Researcher: The target is a DUF5348 domain-containing protein from Clostridia: MKKGMLIYDSSTNRFDVLYEEGNSYGGLHCGTAMEALINDEWIPTRIEYGNDWYLVGVQKESLPGLQVRI

The starting nanobody, numbered sequentially rather than by an antibody scheme, is: EVQLLESGGGEVQPGGSLRLSCAASGFTVSVPAMSWYRQAPGKQREWVSTIFKRGRIYYAESVKGRFTISRDNAKNTLYLQMSSLRAEDTAVYYCAKIGLSGTASDPDDTDYWGQGTLVTVKP

Modeller: All structures and effects of edits here are computed predictions, not measurements.

Researcher: Take F52T with R54K, in the binder's CDR2. F52 rests against target M5 and L18, and R54 hydrogen-bonds to target E21's backbone. Does the pair strengthen or weaken the predicted complex?

Modeller: Weakens it. T52 touches target L18 and G22 but misses M5, and K54 only grazes E21. Losing the aromatic ring may matter, though the edits aren't separated.

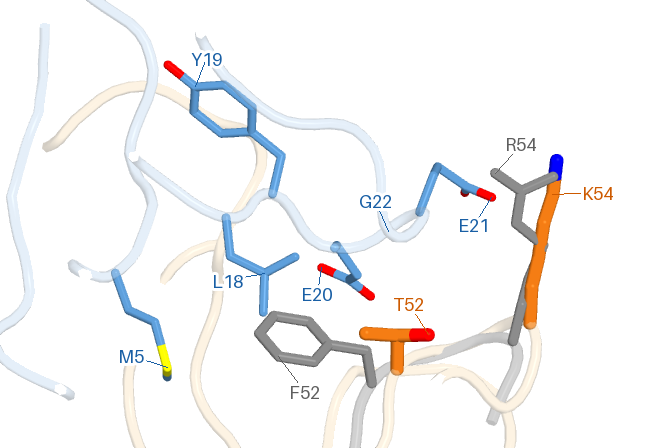
F52T and R54K near target M5, L18 and E21, with old side chains gray, new ones orange and target residues blue. The close-ups each come from a single predicted structure, whose polar contacts are dashed; the discussion ignores those that don't recur across predictions.

Researcher: Next is R54S with S101M, where CDR3's S101 only brushes target E20. Is this mutant a stronger or weaker predicted binder than the start?

Modeller: Weaker. M101 lies against target E20, but binder K53 stops doing so, and S54 lacks the bond to E21. Those losses may outweigh the new contact.

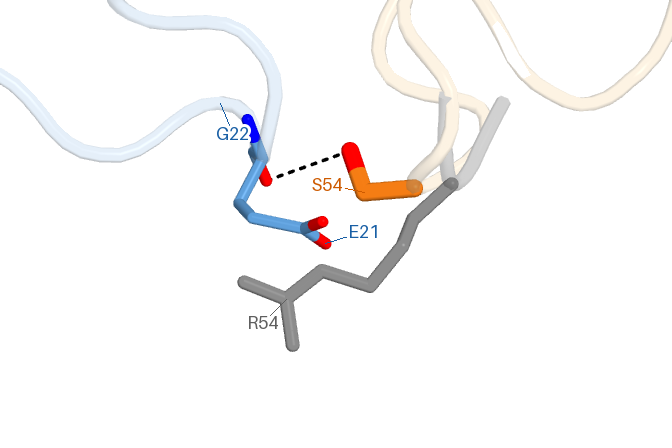
R54S beside target E21 and G22.

Researcher: Would P32A with T110Y be a gain or a loss for predicted binding? P32 in CDR1 grazes target E20, and T110 in CDR3 makes no lasting contact.

Modeller: A gain, making this the best design so far. Neither new residue holds the target, so the benefit is probably indirect. Binder F52 gains target G22 and binder D109 gains target K3, although R54 loses its backbone bond.

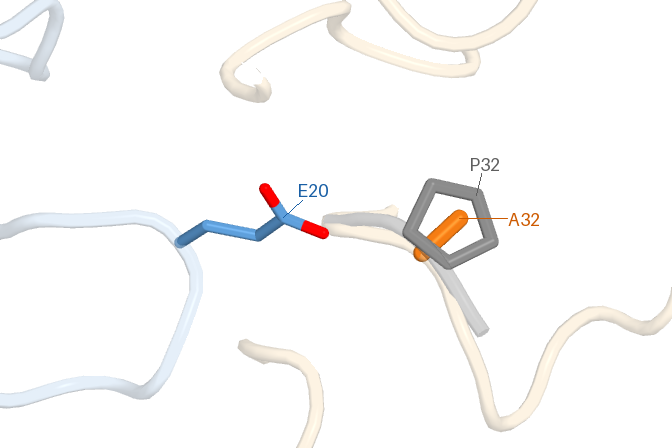
P32A near target E20.

Researcher: On that design, does S35R with D109K strengthen or weaken the modelled complex? CDR1's S35 skims target M5, while CDR3's D109 holds target K3 through packing, a backbone hydrogen bond and a salt bridge.

Modeller: Weakens it greatly, leaving no reliable bound arrangement. Lysine could repel K3, and arginine could crowd M5.

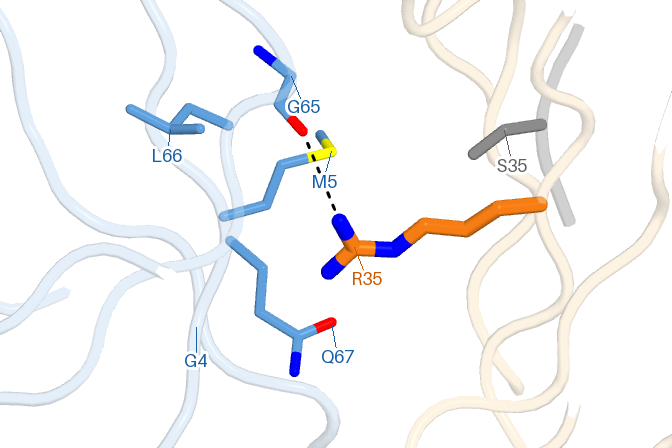
S35R among target M5, G65 and Q67.

Researcher: Consider V31R with T50F. V31 in CDR1 brushes target E20, and T50 in CDR2 sits against target M5. Is this predicted to bind more strongly or more weakly than the best design so far?

Modeller: Far more weakly. R31 finds no stable partner. F50 touches M5, but binder F52 loses it and binder W47 loses target I7. The added ring may displace its neighbours, though V31R could contribute.

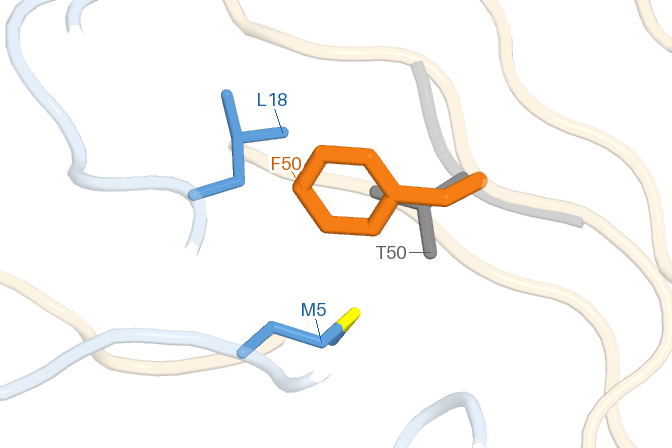
T50F beside target M5 and L18.

Researcher: Would T50N alone, at that same contact with target M5, be a predicted gain or loss?

Modeller: A loss. N50 still touches M5, so the contacts don't explain it.

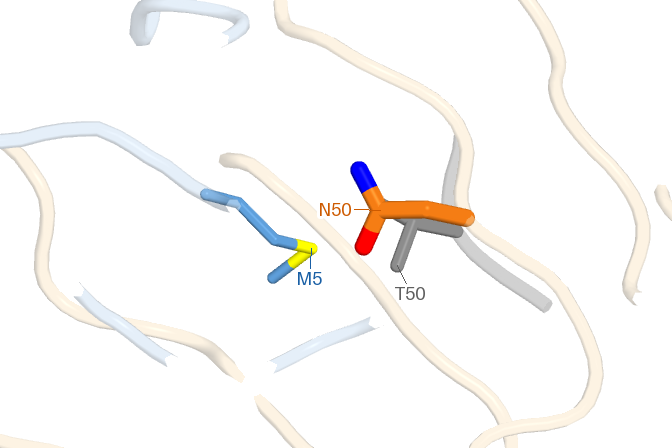
T50N beside target M5.

Researcher: L100 in CDR3 nestles against target K3, G4, E20 and Q67. Does L100F strengthen or weaken the predicted complex?

Modeller: Weakens it. F100 trades target Q67 for Y19, binder S101 loses its backbone bond to E20, and the salt bridge with K3 passes from binder D109 to D111. The larger side chain seems to disturb the loop's fit.

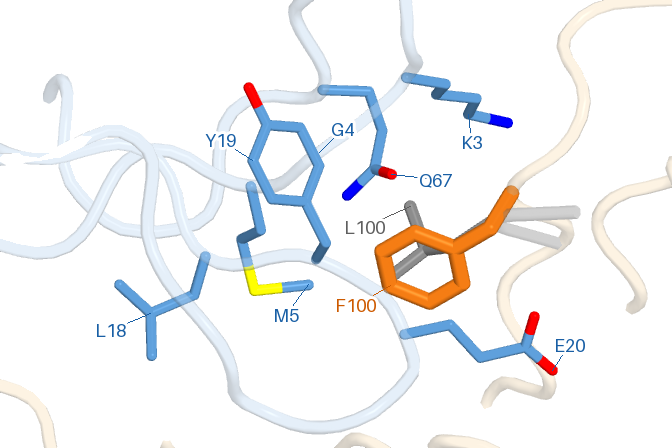
L100F among target K3, G4, Y19, E20 and Q67.

Researcher: CDR3's I98 lies against target M5 and Q67. Is the I98K mutant expected to be a stronger or weaker binder?

Modeller: Far weaker, and it can't be placed on the target with confidence. A long, charged side chain probably suits this snug spot beside methionine poorly.

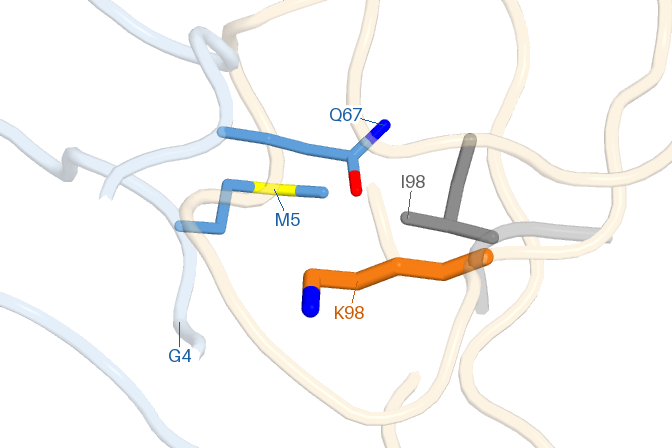
I98K laid onto the earlier design's pose, near target M5 and Q67.

Researcher: I98M keeps a hydrophobic residue at that site by target M5 and Q67. A predicted gain or loss?

Modeller: A large loss, again without a dependable pose. Hydrophobicity alone appears insufficient, and isoleucine's compact, branched shape probably matters.

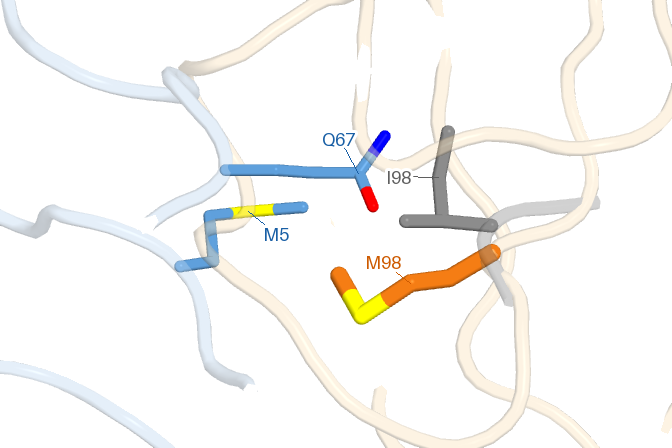
I98M laid onto the earlier design's pose, beside target M5 and Q67.

Researcher: Now combine I98M with R54K. In the best design so far, R54 touches target E21 and forms a salt bridge with it. Does the pair strengthen or weaken the modelled complex?

Modeller: Weakens it greatly, and the placement is uncertain. I98M does that alone, so this says little about R54K.

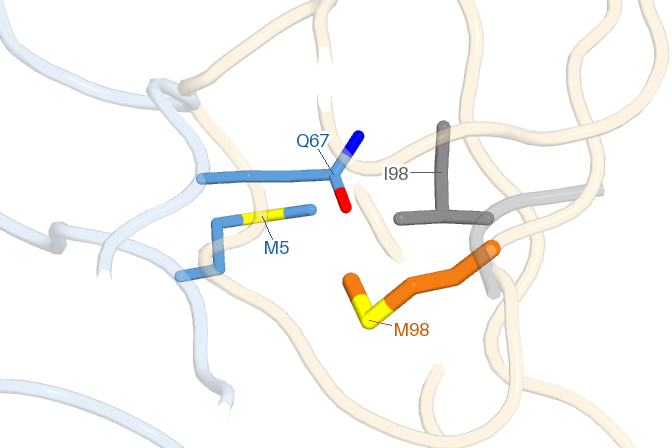
I98M from the double mutant, laid onto the earlier design's pose by target M5 and Q67.

Researcher: Binder F52 now spans target M5, L18, Y19, E20 and G22. Is the F52Y mutant a stronger or weaker predicted binder?

Modeller: Far weaker, with no trustworthy pose. Tyrosine adds just a hydroxyl, which may find neither room nor a hydrogen-bond partner there.

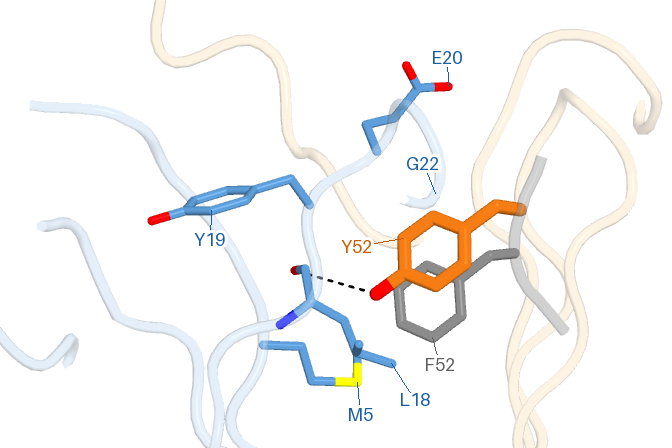
F52Y among target M5, L18, Y19, E20 and G22.

Researcher: Binder S101 makes a backbone hydrogen bond to target E20. Would S101N be a gain or a loss for predicted binding?

Modeller: A loss. N101 touches E20 without that bond, and binder F52 loses target M5. The bigger side chain may shift the local fit.

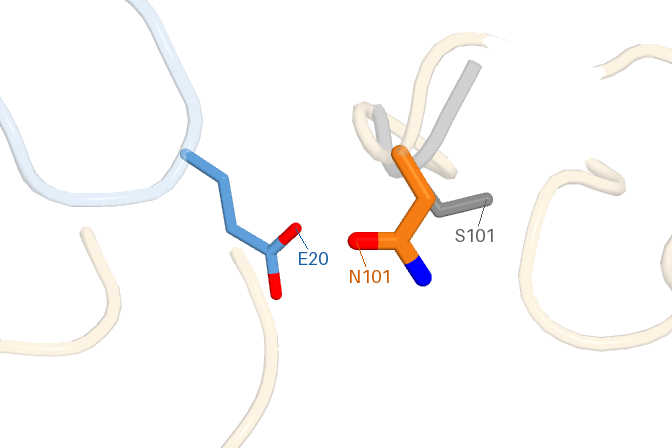
S101N beside target E20.

Researcher: L100E replaces the leucine touching target K3, G4, E20 and Q67. Does it strengthen or weaken the computed complex?

Modeller: Weakens it greatly. The leucine's packing disappears, and E100 lies near target E20, probably repelling it. Binder F52 and K53 lose contacts too.

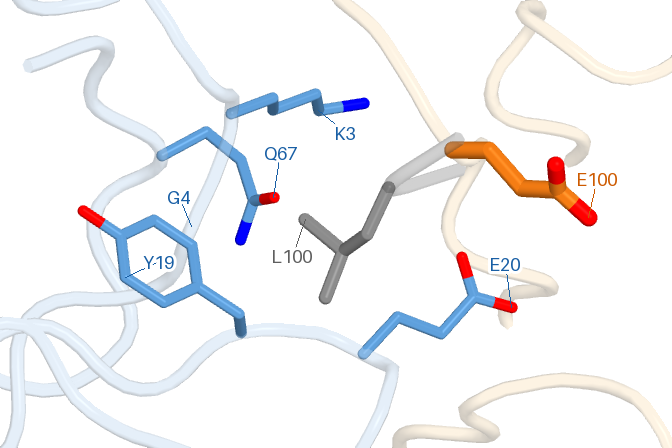
L100E among target K3, G4, E20 and Q67.

Researcher: Take V31S with D111N. V31 grazes target E20, and CDR3's D111 hydrogen-bonds to target Q67. Is this mutant predicted to be stronger or weaker?

Modeller: Stronger, so both edits are carried forward. S31 has no persistent contact, and N111 keeps the bond. Binder G99 switches its backbone bond from target K3 to Q67, while D109 loses its backbone bond to K3. CDR3 may settle better, but neither edit can be credited alone.

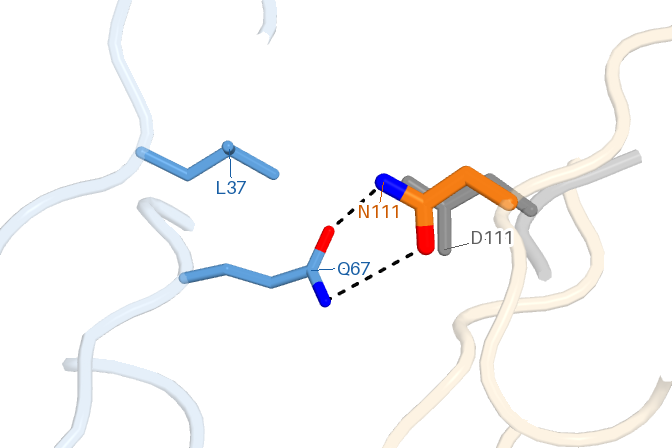
D111N near target L37 and Q67.

Researcher: Would T50D with G99R be a predicted gain or loss? T50 touches target M5, and G99 has that backbone bond to target Q67.

Modeller: A large loss, with no convincing docked structure. Aspartate may bury a charge beside M5, or arginine may not fit where glycine does.

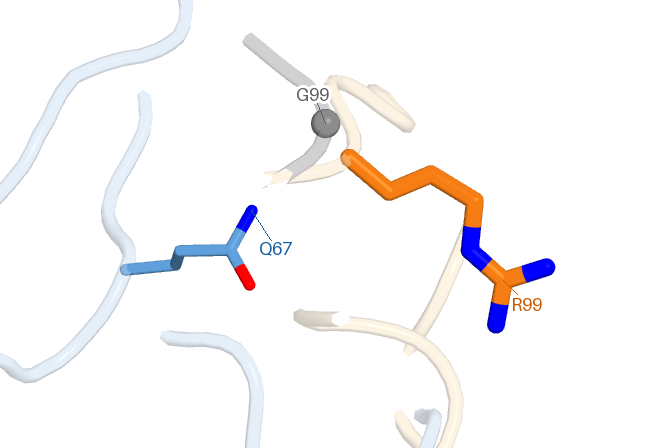
G99R laid onto the earlier design's pose, near target Q67.

Researcher: Y58 in CDR2 covers target I7 and L18. Does Y58M strengthen or weaken the predicted complex?

Modeller: Strengthens it, and the edit is kept. M58 retains both contacts, binder W47 gains target M5, and binder R56 gains L18, although K53 and S101 lose polar links to target E20. Flexible methionine may fit this hydrophobic patch while letting its neighbours approach.

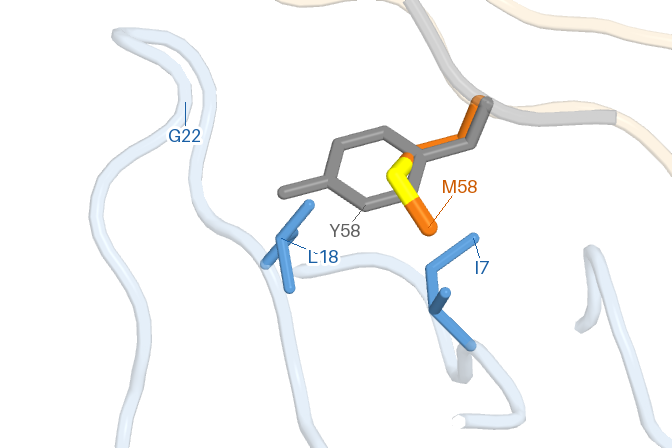
Y58M beside target I7 and L18.

Researcher: In CDR2, R54 pairs with target E21, while R56 touches target L18 and G22 and bonds to G22's backbone. Is the R54K, R56K mutant a stronger or weaker predicted binder than the best design so far?

Modeller: Neither, about on par, so the arginines stay. K54 keeps the salt bridge, and K56 keeps the packing without the hydrogen bond. Binder K53 loses its bridge to E21, and binder E61 loses target Y8. Lysine apparently preserves enough charge and reach.

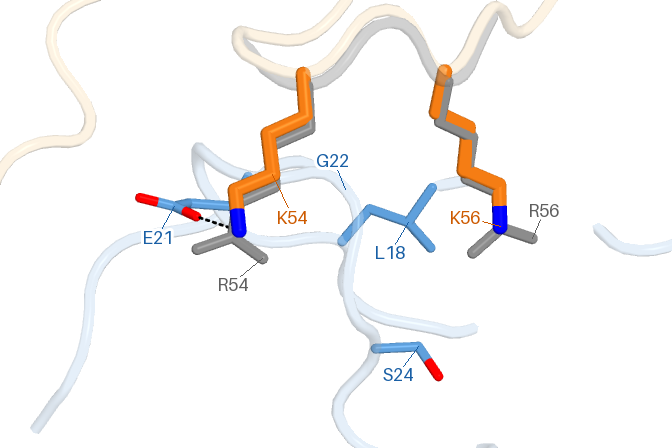
R54K and R56K near target L18, E21 and G22.

Researcher: Would I98M with A104P be a gain or a loss for modelled binding? I98 touches target M5 and Q67, and A104, also in CDR3, meets target R69.

Modeller: A large loss, and the binder shifts position. M98 keeps only M5, P104 meets target L37, and framework Y37 and Q44 lose their bonds to the target's backbone. I98M is damaging alone, so proline's share is unclear.

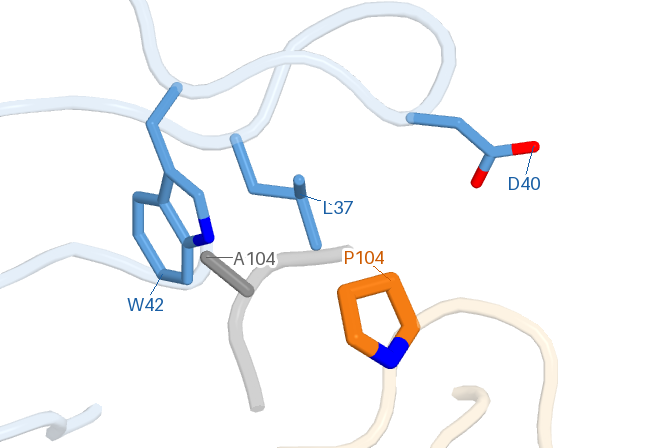
A104P near target L37, D40 and W42, with the old binder laid onto the new pose.

Researcher: Which design is best overall?

Modeller: The one carrying V31S, P32A, Y58M, T110Y and D111N. Its modelled interface is confident, and it is predicted to bind far better than the start: EVQLLESGGGEVQPGGSLRLSCAASGFTVSSAAMSWYRQAPGKQREWVSTIFKRGRIMYAESVKGRFTISRDNAKNTLYLQMSSLRAEDTAVYYCAKIGLSGTASDPDDYNYWGQGTLVTVKP

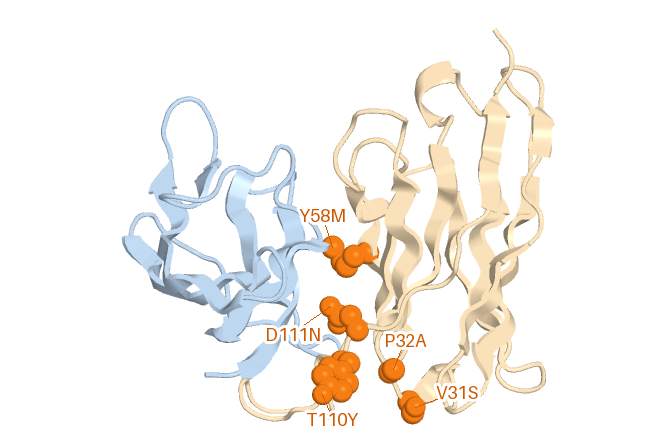
The final complex, with the target pale blue, the binder pale orange and side chains that differ from the start as orange spheres.

Researcher: What does this target want from a binder?

Modeller: The predictions favor closely fitted, mostly hydrophobic side chains over the target's strand residues M5, I7 and L18: phenylalanine at binder position 52, isoleucine at 98, methionine at 58 and a small threonine at 50, alongside W47. Leucine suits position 100, between target K3 and E20.

Around that core, they favor positive residues at binder 53, 54 and 56 by the target's E20 to G22 loop, with lysine tolerated at 54 and 56. Binder D109 pairs with target K3, G99 and N111 bond to target Q67, and framework Y37 and Q44 hold the target's backbone.

They disfavor lysine at 98, negative charge at 100, and added bulk at 50, 100 or 101. Even the conservative edits F52Y and I98M carry large predicted costs, so the core appears to need the shape of its side chains preserved as well as their hydrophobicity.